# Substitutions in a minibinder against a Myxococcales peptidase C39-like domain-containing protein

Target sequence: MYEVGLRLAQTPSRYVLEALLDALAWHNAGWYLEQWEARLRPPKSAAAAGVRWTPDAPAVSAEFQDAPLVFERGWASCGPIAAITVGYARAADRARGVSLEDTHHTHRVVLRLQGQPGLQQQWHAYHQAGARLVDPTATMRRV

Starting binder sequence: MKKLLKKTKHIREYEDEDGNKIISTINIEVYEDDGELLKDIEIYIKVIDKEGKERVSEYVKFTIRYKPDKNVVKFVEKEEKKR

All structures and binding effects described here are computer predictions, not measurements.

## Strand 1, the central strands and the loops

Would the binder substitutions R12F, E17D and D69M be a step backward? Yes, predicted binding worsens. In the starting binder, R12 on strand 1 forms a salt bridge with target D22 and a hydrogen bond to target T106. In the loops, E17 pairs with target R14 and R108, while D69 grazes target W31. Phenylalanine cannot replace arginine's polar bonds, and aspartate has less reach than glutamate. Either could matter, but the mutant cannot be placed reliably on the target.

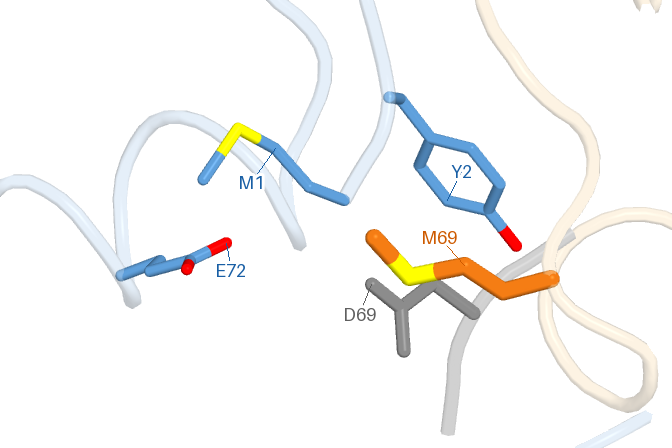
D69M laid onto the earlier pose, with the old side chain gray, the new one orange and target M1, Y2 and E72 blue. Dashes in these pictures mark polar contacts in a single prediction; some don't hold up in repeat predictions, and the text doesn't count them.

Does the V60I, T63R, D69N mutant bind less or more avidly than the parent sequence, the best design so far? About equally avidly, by prediction. On strand 4, V60 rests against target V16, whereas isoleucine only brushes target L8, V16 and L20 in a shifted pose. R63 and N69 make glancing contact with target E3 and E72, respectively, which seems to add little.

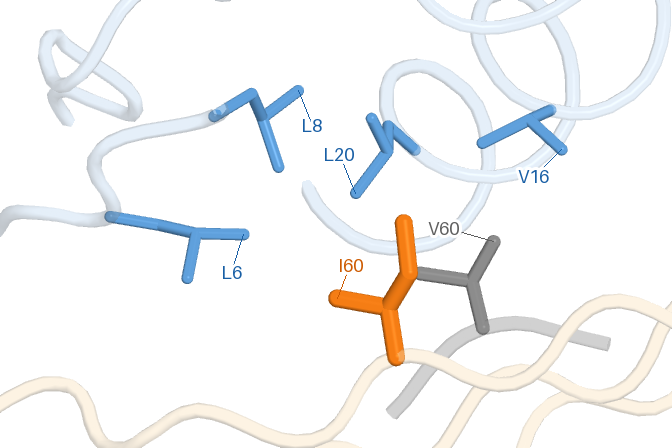
V60I beside target L6, L8, V16 and L20.

Do E58Q and E77D make the binder–target association less stable? No, computed stability is about the same. Like E58, glutamine hydrogen-bonds to target S13 and lies against V16, and it also bonds to the S13 backbone. This suggests that position 58 needs no charge. Neither acid at binder position 77 holds a lasting contact.

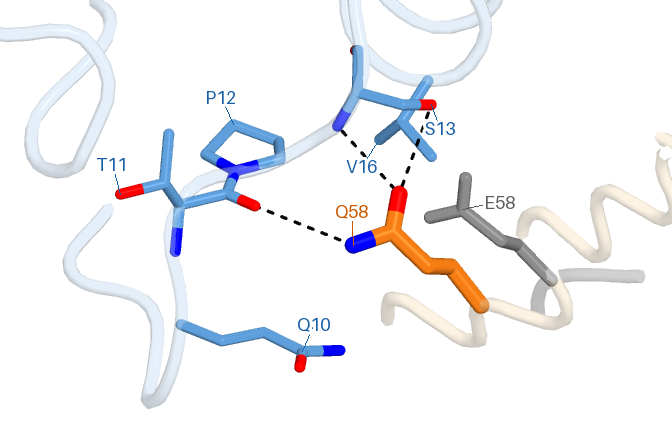
E58Q with target P12, S13 and V16.

Would F62I with D69S set this binder back? No, the prediction is more like standing still. Binder F62 sits against target L20 and F64, while isoleucine keeps L20 and meets target V4. S69 settles against target P68. A smaller hydrophobic side chain appears tolerable at position 62.

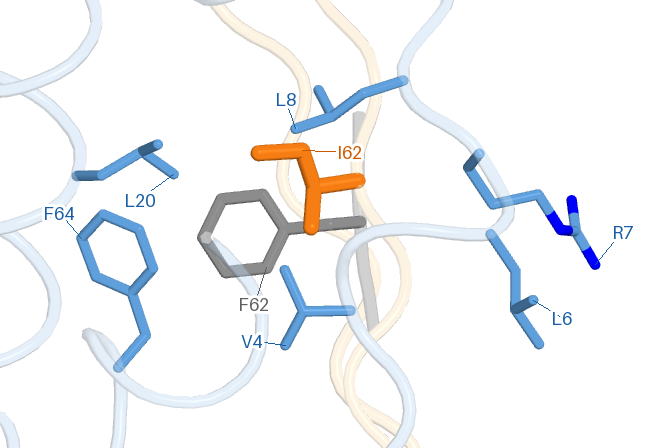
F62I among target V4, L20 and F64.

With only R12F and E17D, is binding less or more avid than in the parent sequence? Less avid, in the model. No dependable pose emerges, but disrupted salt bridges to target D22, R14 and R108 are a plausible cause. The earlier decline evidently does not require D69M.

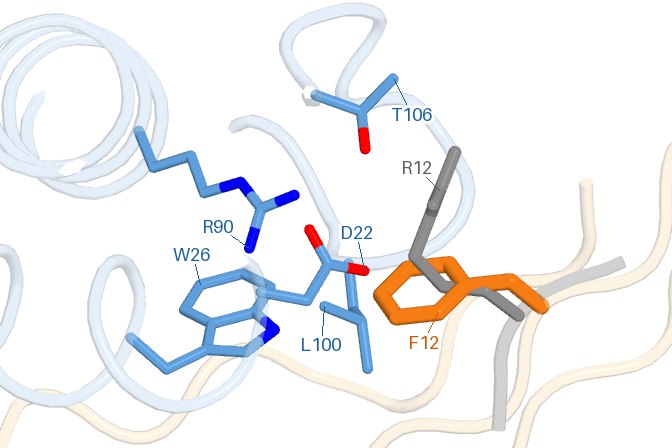
R12F laid onto the earlier pose, near target D22, W26, R90 and T106.

Do D69S and V76F destabilize the association? No, predicted stability hardly changes. V76 on strand 5 has no regular partner, whereas phenylalanine reaches target W31, P42 and P43 in a shifted pose. S69 skims target E72, and binder R65 gains a backbone hydrogen bond with target E3. The contacts do not explain why these additions bring no benefit.

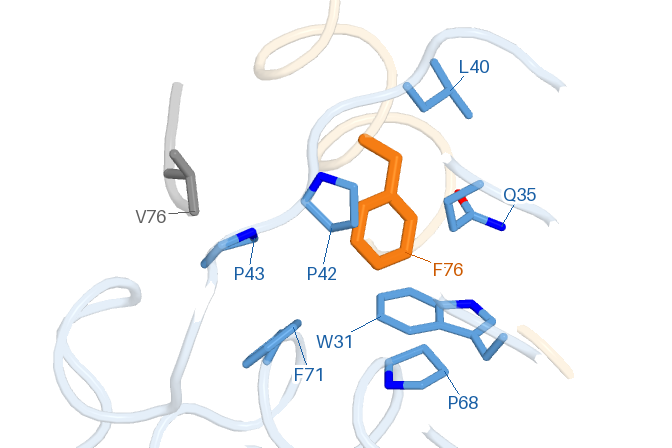
V76F near target W31, P42 and P43, with the old binder laid onto the new pose.

Would R12F with E77L be a step backward? Yes, modelled binding worsens, and the pose is uncertain. Binder E77 has no persistent contact to lose, so suspicion falls on removing the bonds from R12 to target D22 and T106. Every mutant carrying R12F has fared worse, although none tests it alone.

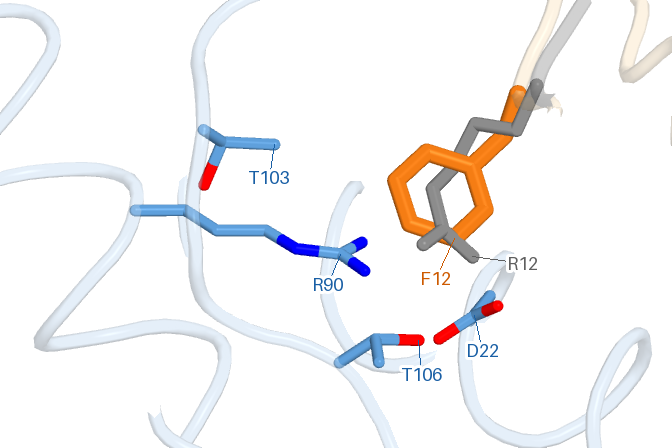
R12F with target D22, R90, T103 and T106.

Does the I41F, D69A, V76A mutant hold the target less or more tightly? About as tightly, by computation. On strand 3, phenylalanine covers target A23 just as I41 does. A69 makes no sustained contact, A76 grazes target R41, and binder I64 leaves target F64. Extra bulk at position 41 finds no new partner, and the starting design remains the parent sequence.

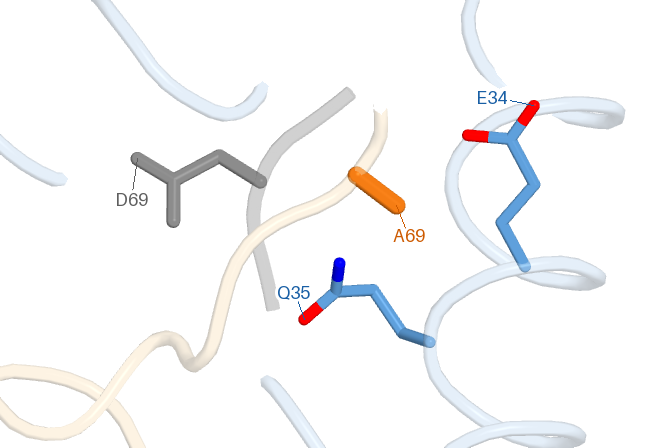
D69A near target E34 and Q35, with the old binder overlaid on the new pose.

## Strand 5 and the charged contacts

Do K50N and E79F make the association less stable? No, it is predicted to become more stable. Loop position 50 has no lasting contact in either form, and F79 only brushes target Q10, where E79 had no partner. As the pose shifts, binder E17 loses target R108, and binder F62 and I64 lose target F64, so the contacts do not account for the gain. Both substitutions enter the parent sequence.

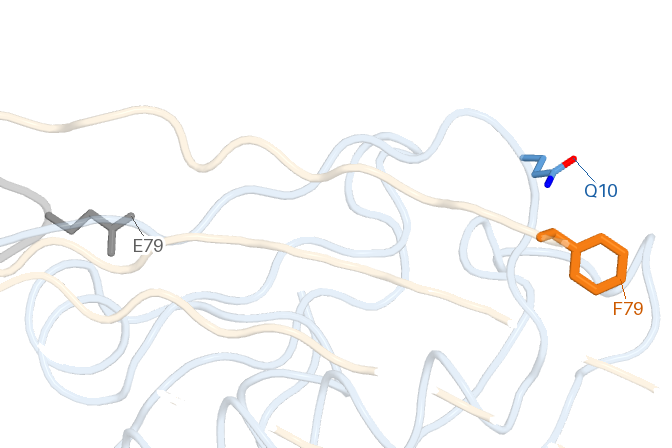
E79F beside target Q10, with the old binder laid onto the new pose.

Would adding E17H and F75I be a setback? Yes, expected binding weakens. Histidine replaces the salt bridge from E17 to target R14 with faint contacts to R14 and R108. Binder F75 lies against target L6 and F64, whereas isoleucine engages neither. The lost charge pair, the lost aromatic packing or both could be responsible.

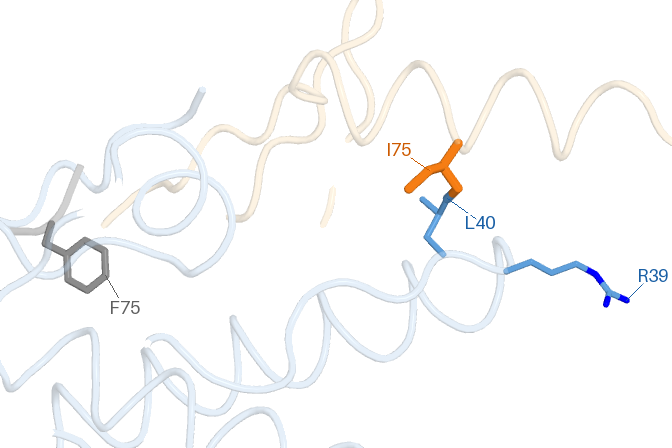
F75I with target R39 and L40, the old binder overlaid on the new pose.

Does the R12K, D69G, K74A mutant bind less or more avidly than the parent sequence? More avidly, by prediction. In the parent's pose, R12 bonds to the backbone of target T103 and sits near the like charge of target R90. Lysine instead bridges to target E18 and D22 and hydrogen-bonds to T106, apparently a better fit for this acidic patch. G69 skims target E34, position 74 stays unengaged, and binder I41, F62 and I64 gain contact with target F64. No substitution is isolated, and all three are carried forward.

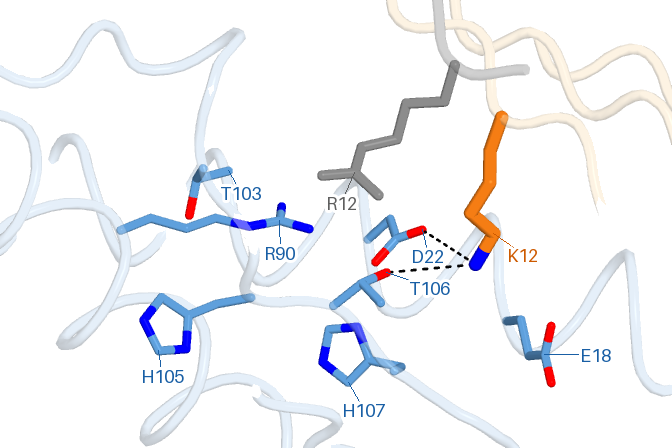
R12K among target E18, D22, R90 and T106.

## The hydrophobic face of the sheet

Do I22L and I26P make the complex less stable? Yes, far less stable in the model, with no trustworthy pose. On strand 2, I22 rests on target Y15, and I26 on target A19 and D22. Leucine is a conservative replacement, but proline lacks the backbone NH used in strand pairing. A distorted sheet is a likely explanation, though the two effects are not separated.

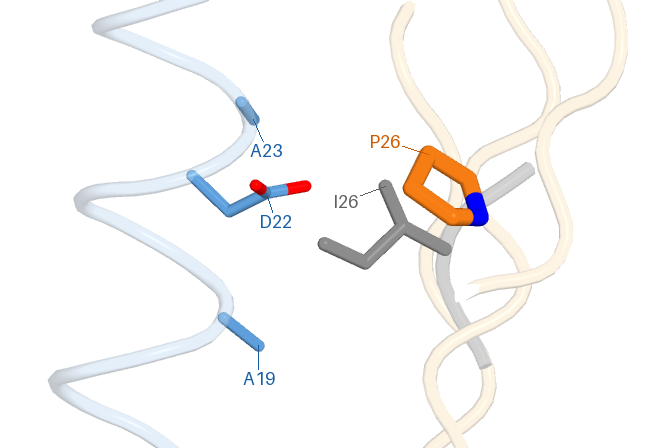
I26P opposite target A19, D22 and A23.

Would F62K with K70R be a step backward? Yes, computed binding worsens. F62 nestles against target L20 and F64, while lysine only grazes target L20, S61, A62 and E63. R70 loses the light touch of K70 on target P68. Elsewhere, binder E17 regains target R108, but K12 loses target E18. Since isoleucine was tolerated at position 62, a charge in this greasy spot is the probable problem.

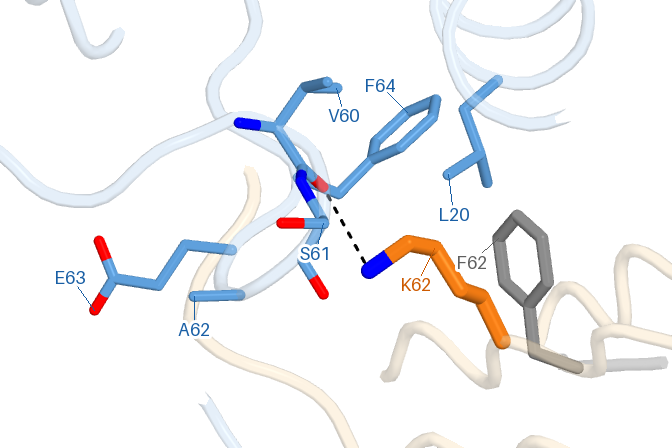
F62K beside target L20, S61, A62, E63 and F64.

Is the N50K, I64V mutant a less or more avid binder? More avid, according to the prediction. Position 50 returns to lysine, still without a partner. Binder I64 leans on target F64, whereas the smaller valine just reaches target G5. The pose shifts: binder F62 meets target G5, V72 meets target L69, and V73 forms a backbone hydrogen bond with target D66. Meanwhile, I41 and F62 release target F64, and I45 releases target V16. The gain may come from this reseating, and both substitutions are kept.

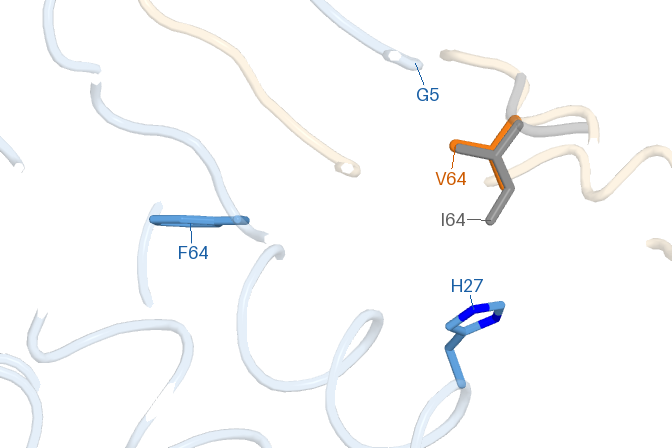
I64V with target G5, H27 and F64.

## The outer strands

Do S24F, V76Q and E77Y make the association less stable? Yes, predicted stability falls sharply. In the parent sequence, strand 5 is now closely engaged. V76 tucks against target L8, L20 and F64, while E77 forms a salt bridge with target R7 and backbone hydrogen bonds with target L6 and L8. In the mutant, polar Q76 only skims target E63 and F64, and Y77 takes over target L20 and F64, suggesting a displaced strand. F24 presses on target E18 and A19, where serine merely brushed A19, and binder K12, I26 and E58 lose target D22, A19 and S13, respectively.

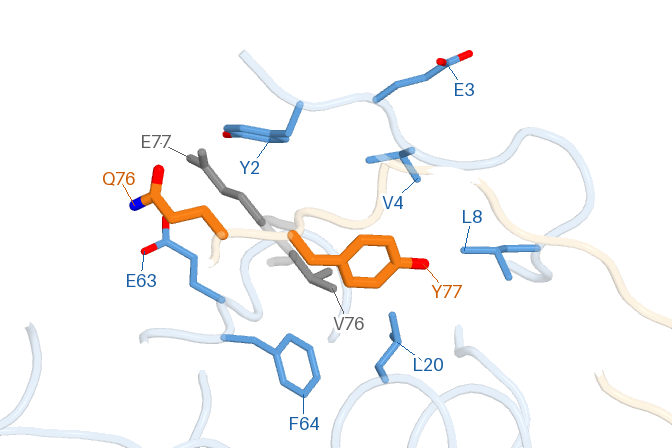
E77Y and V76Q among target V4, L8, L20, E63 and F64.

Would K12H, V64I and K78E set the binder back? Yes, modelled binding is far worse. Histidine, shorter and mostly neutral, only grazes target D22, where lysine bonds to target E18, D22, T106 and H107. E78 loses the hydrogen bond from K78 to target T11, and I64 loses valine's slight contact with target G5. New contacts elsewhere, such as binder I45 on target V16, do not compensate. The lost salt bridges are a plausible cause, but all three substitutions may contribute.

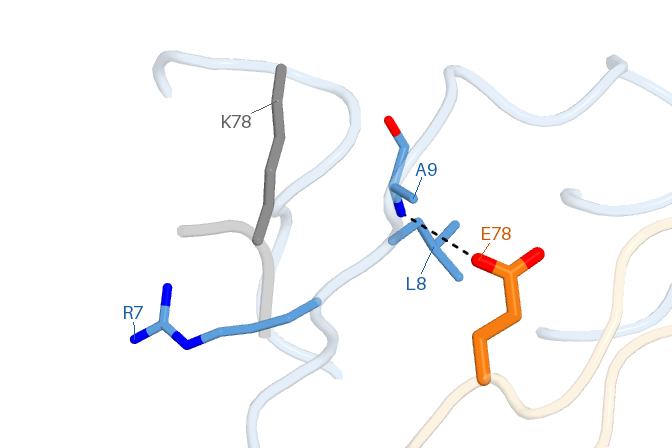
K78E near target R7, L8 and A9, with the old binder laid onto the new pose.

## The whole interface

The best design is the parent sequence produced by N50K and I64V. It differs from the start by R12K, I64V, D69G, K74A and E79F, and is predicted to bind far better, with a confidently modelled interface.

Final binder sequence: MKKLLKKTKHIKEYEDEDGNKIISTINIEVYEDDGELLKDIEIYIKVIDKEGKERVSEYVKFTVRYKPGKNVVAFVEKFEKKR

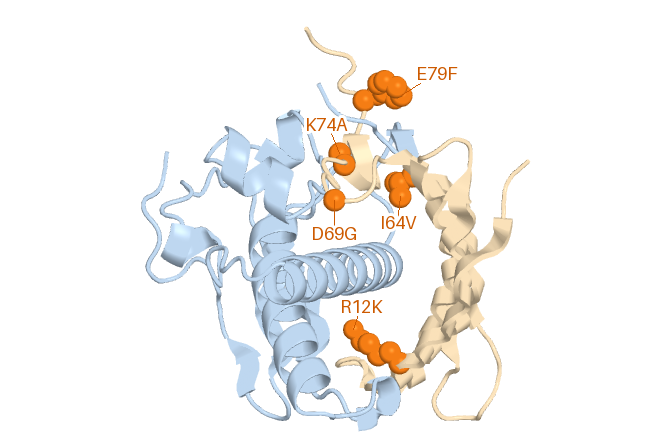
The final complex, with the target pale blue, the binder pale orange and side chains that differ from the start as orange spheres.

The predictions favor a hydrophobic sheet laid across the target's helical surface. Binder I22, I45 and V47 cover target Y15, while I26, I41, I43, V60 and F62 cover target V16, A19, L20 and A23. Around this core, they favor complementary polar groups: lysine at binder position 12 for target E18 and D22, acids at 16 and 17 for target R14, and a hydrogen-bonding side chain at 58 for target S13.

In the favored pose, strand 5 pairs its backbone with target E3, G5, L6 and L8. Aromatic F75 meets target A23, L24 and H27, nonpolar V76 meets target L8, L20 and F64, and acidic E77 pairs with target R7.

Judging from substitutions made in combination, the predictions disfavor phenylalanine or histidine at binder position 12, proline in strand 2, lysine at 62, and changes that strip loop position 17 or the engaged strand 5 of their packing and polar partners.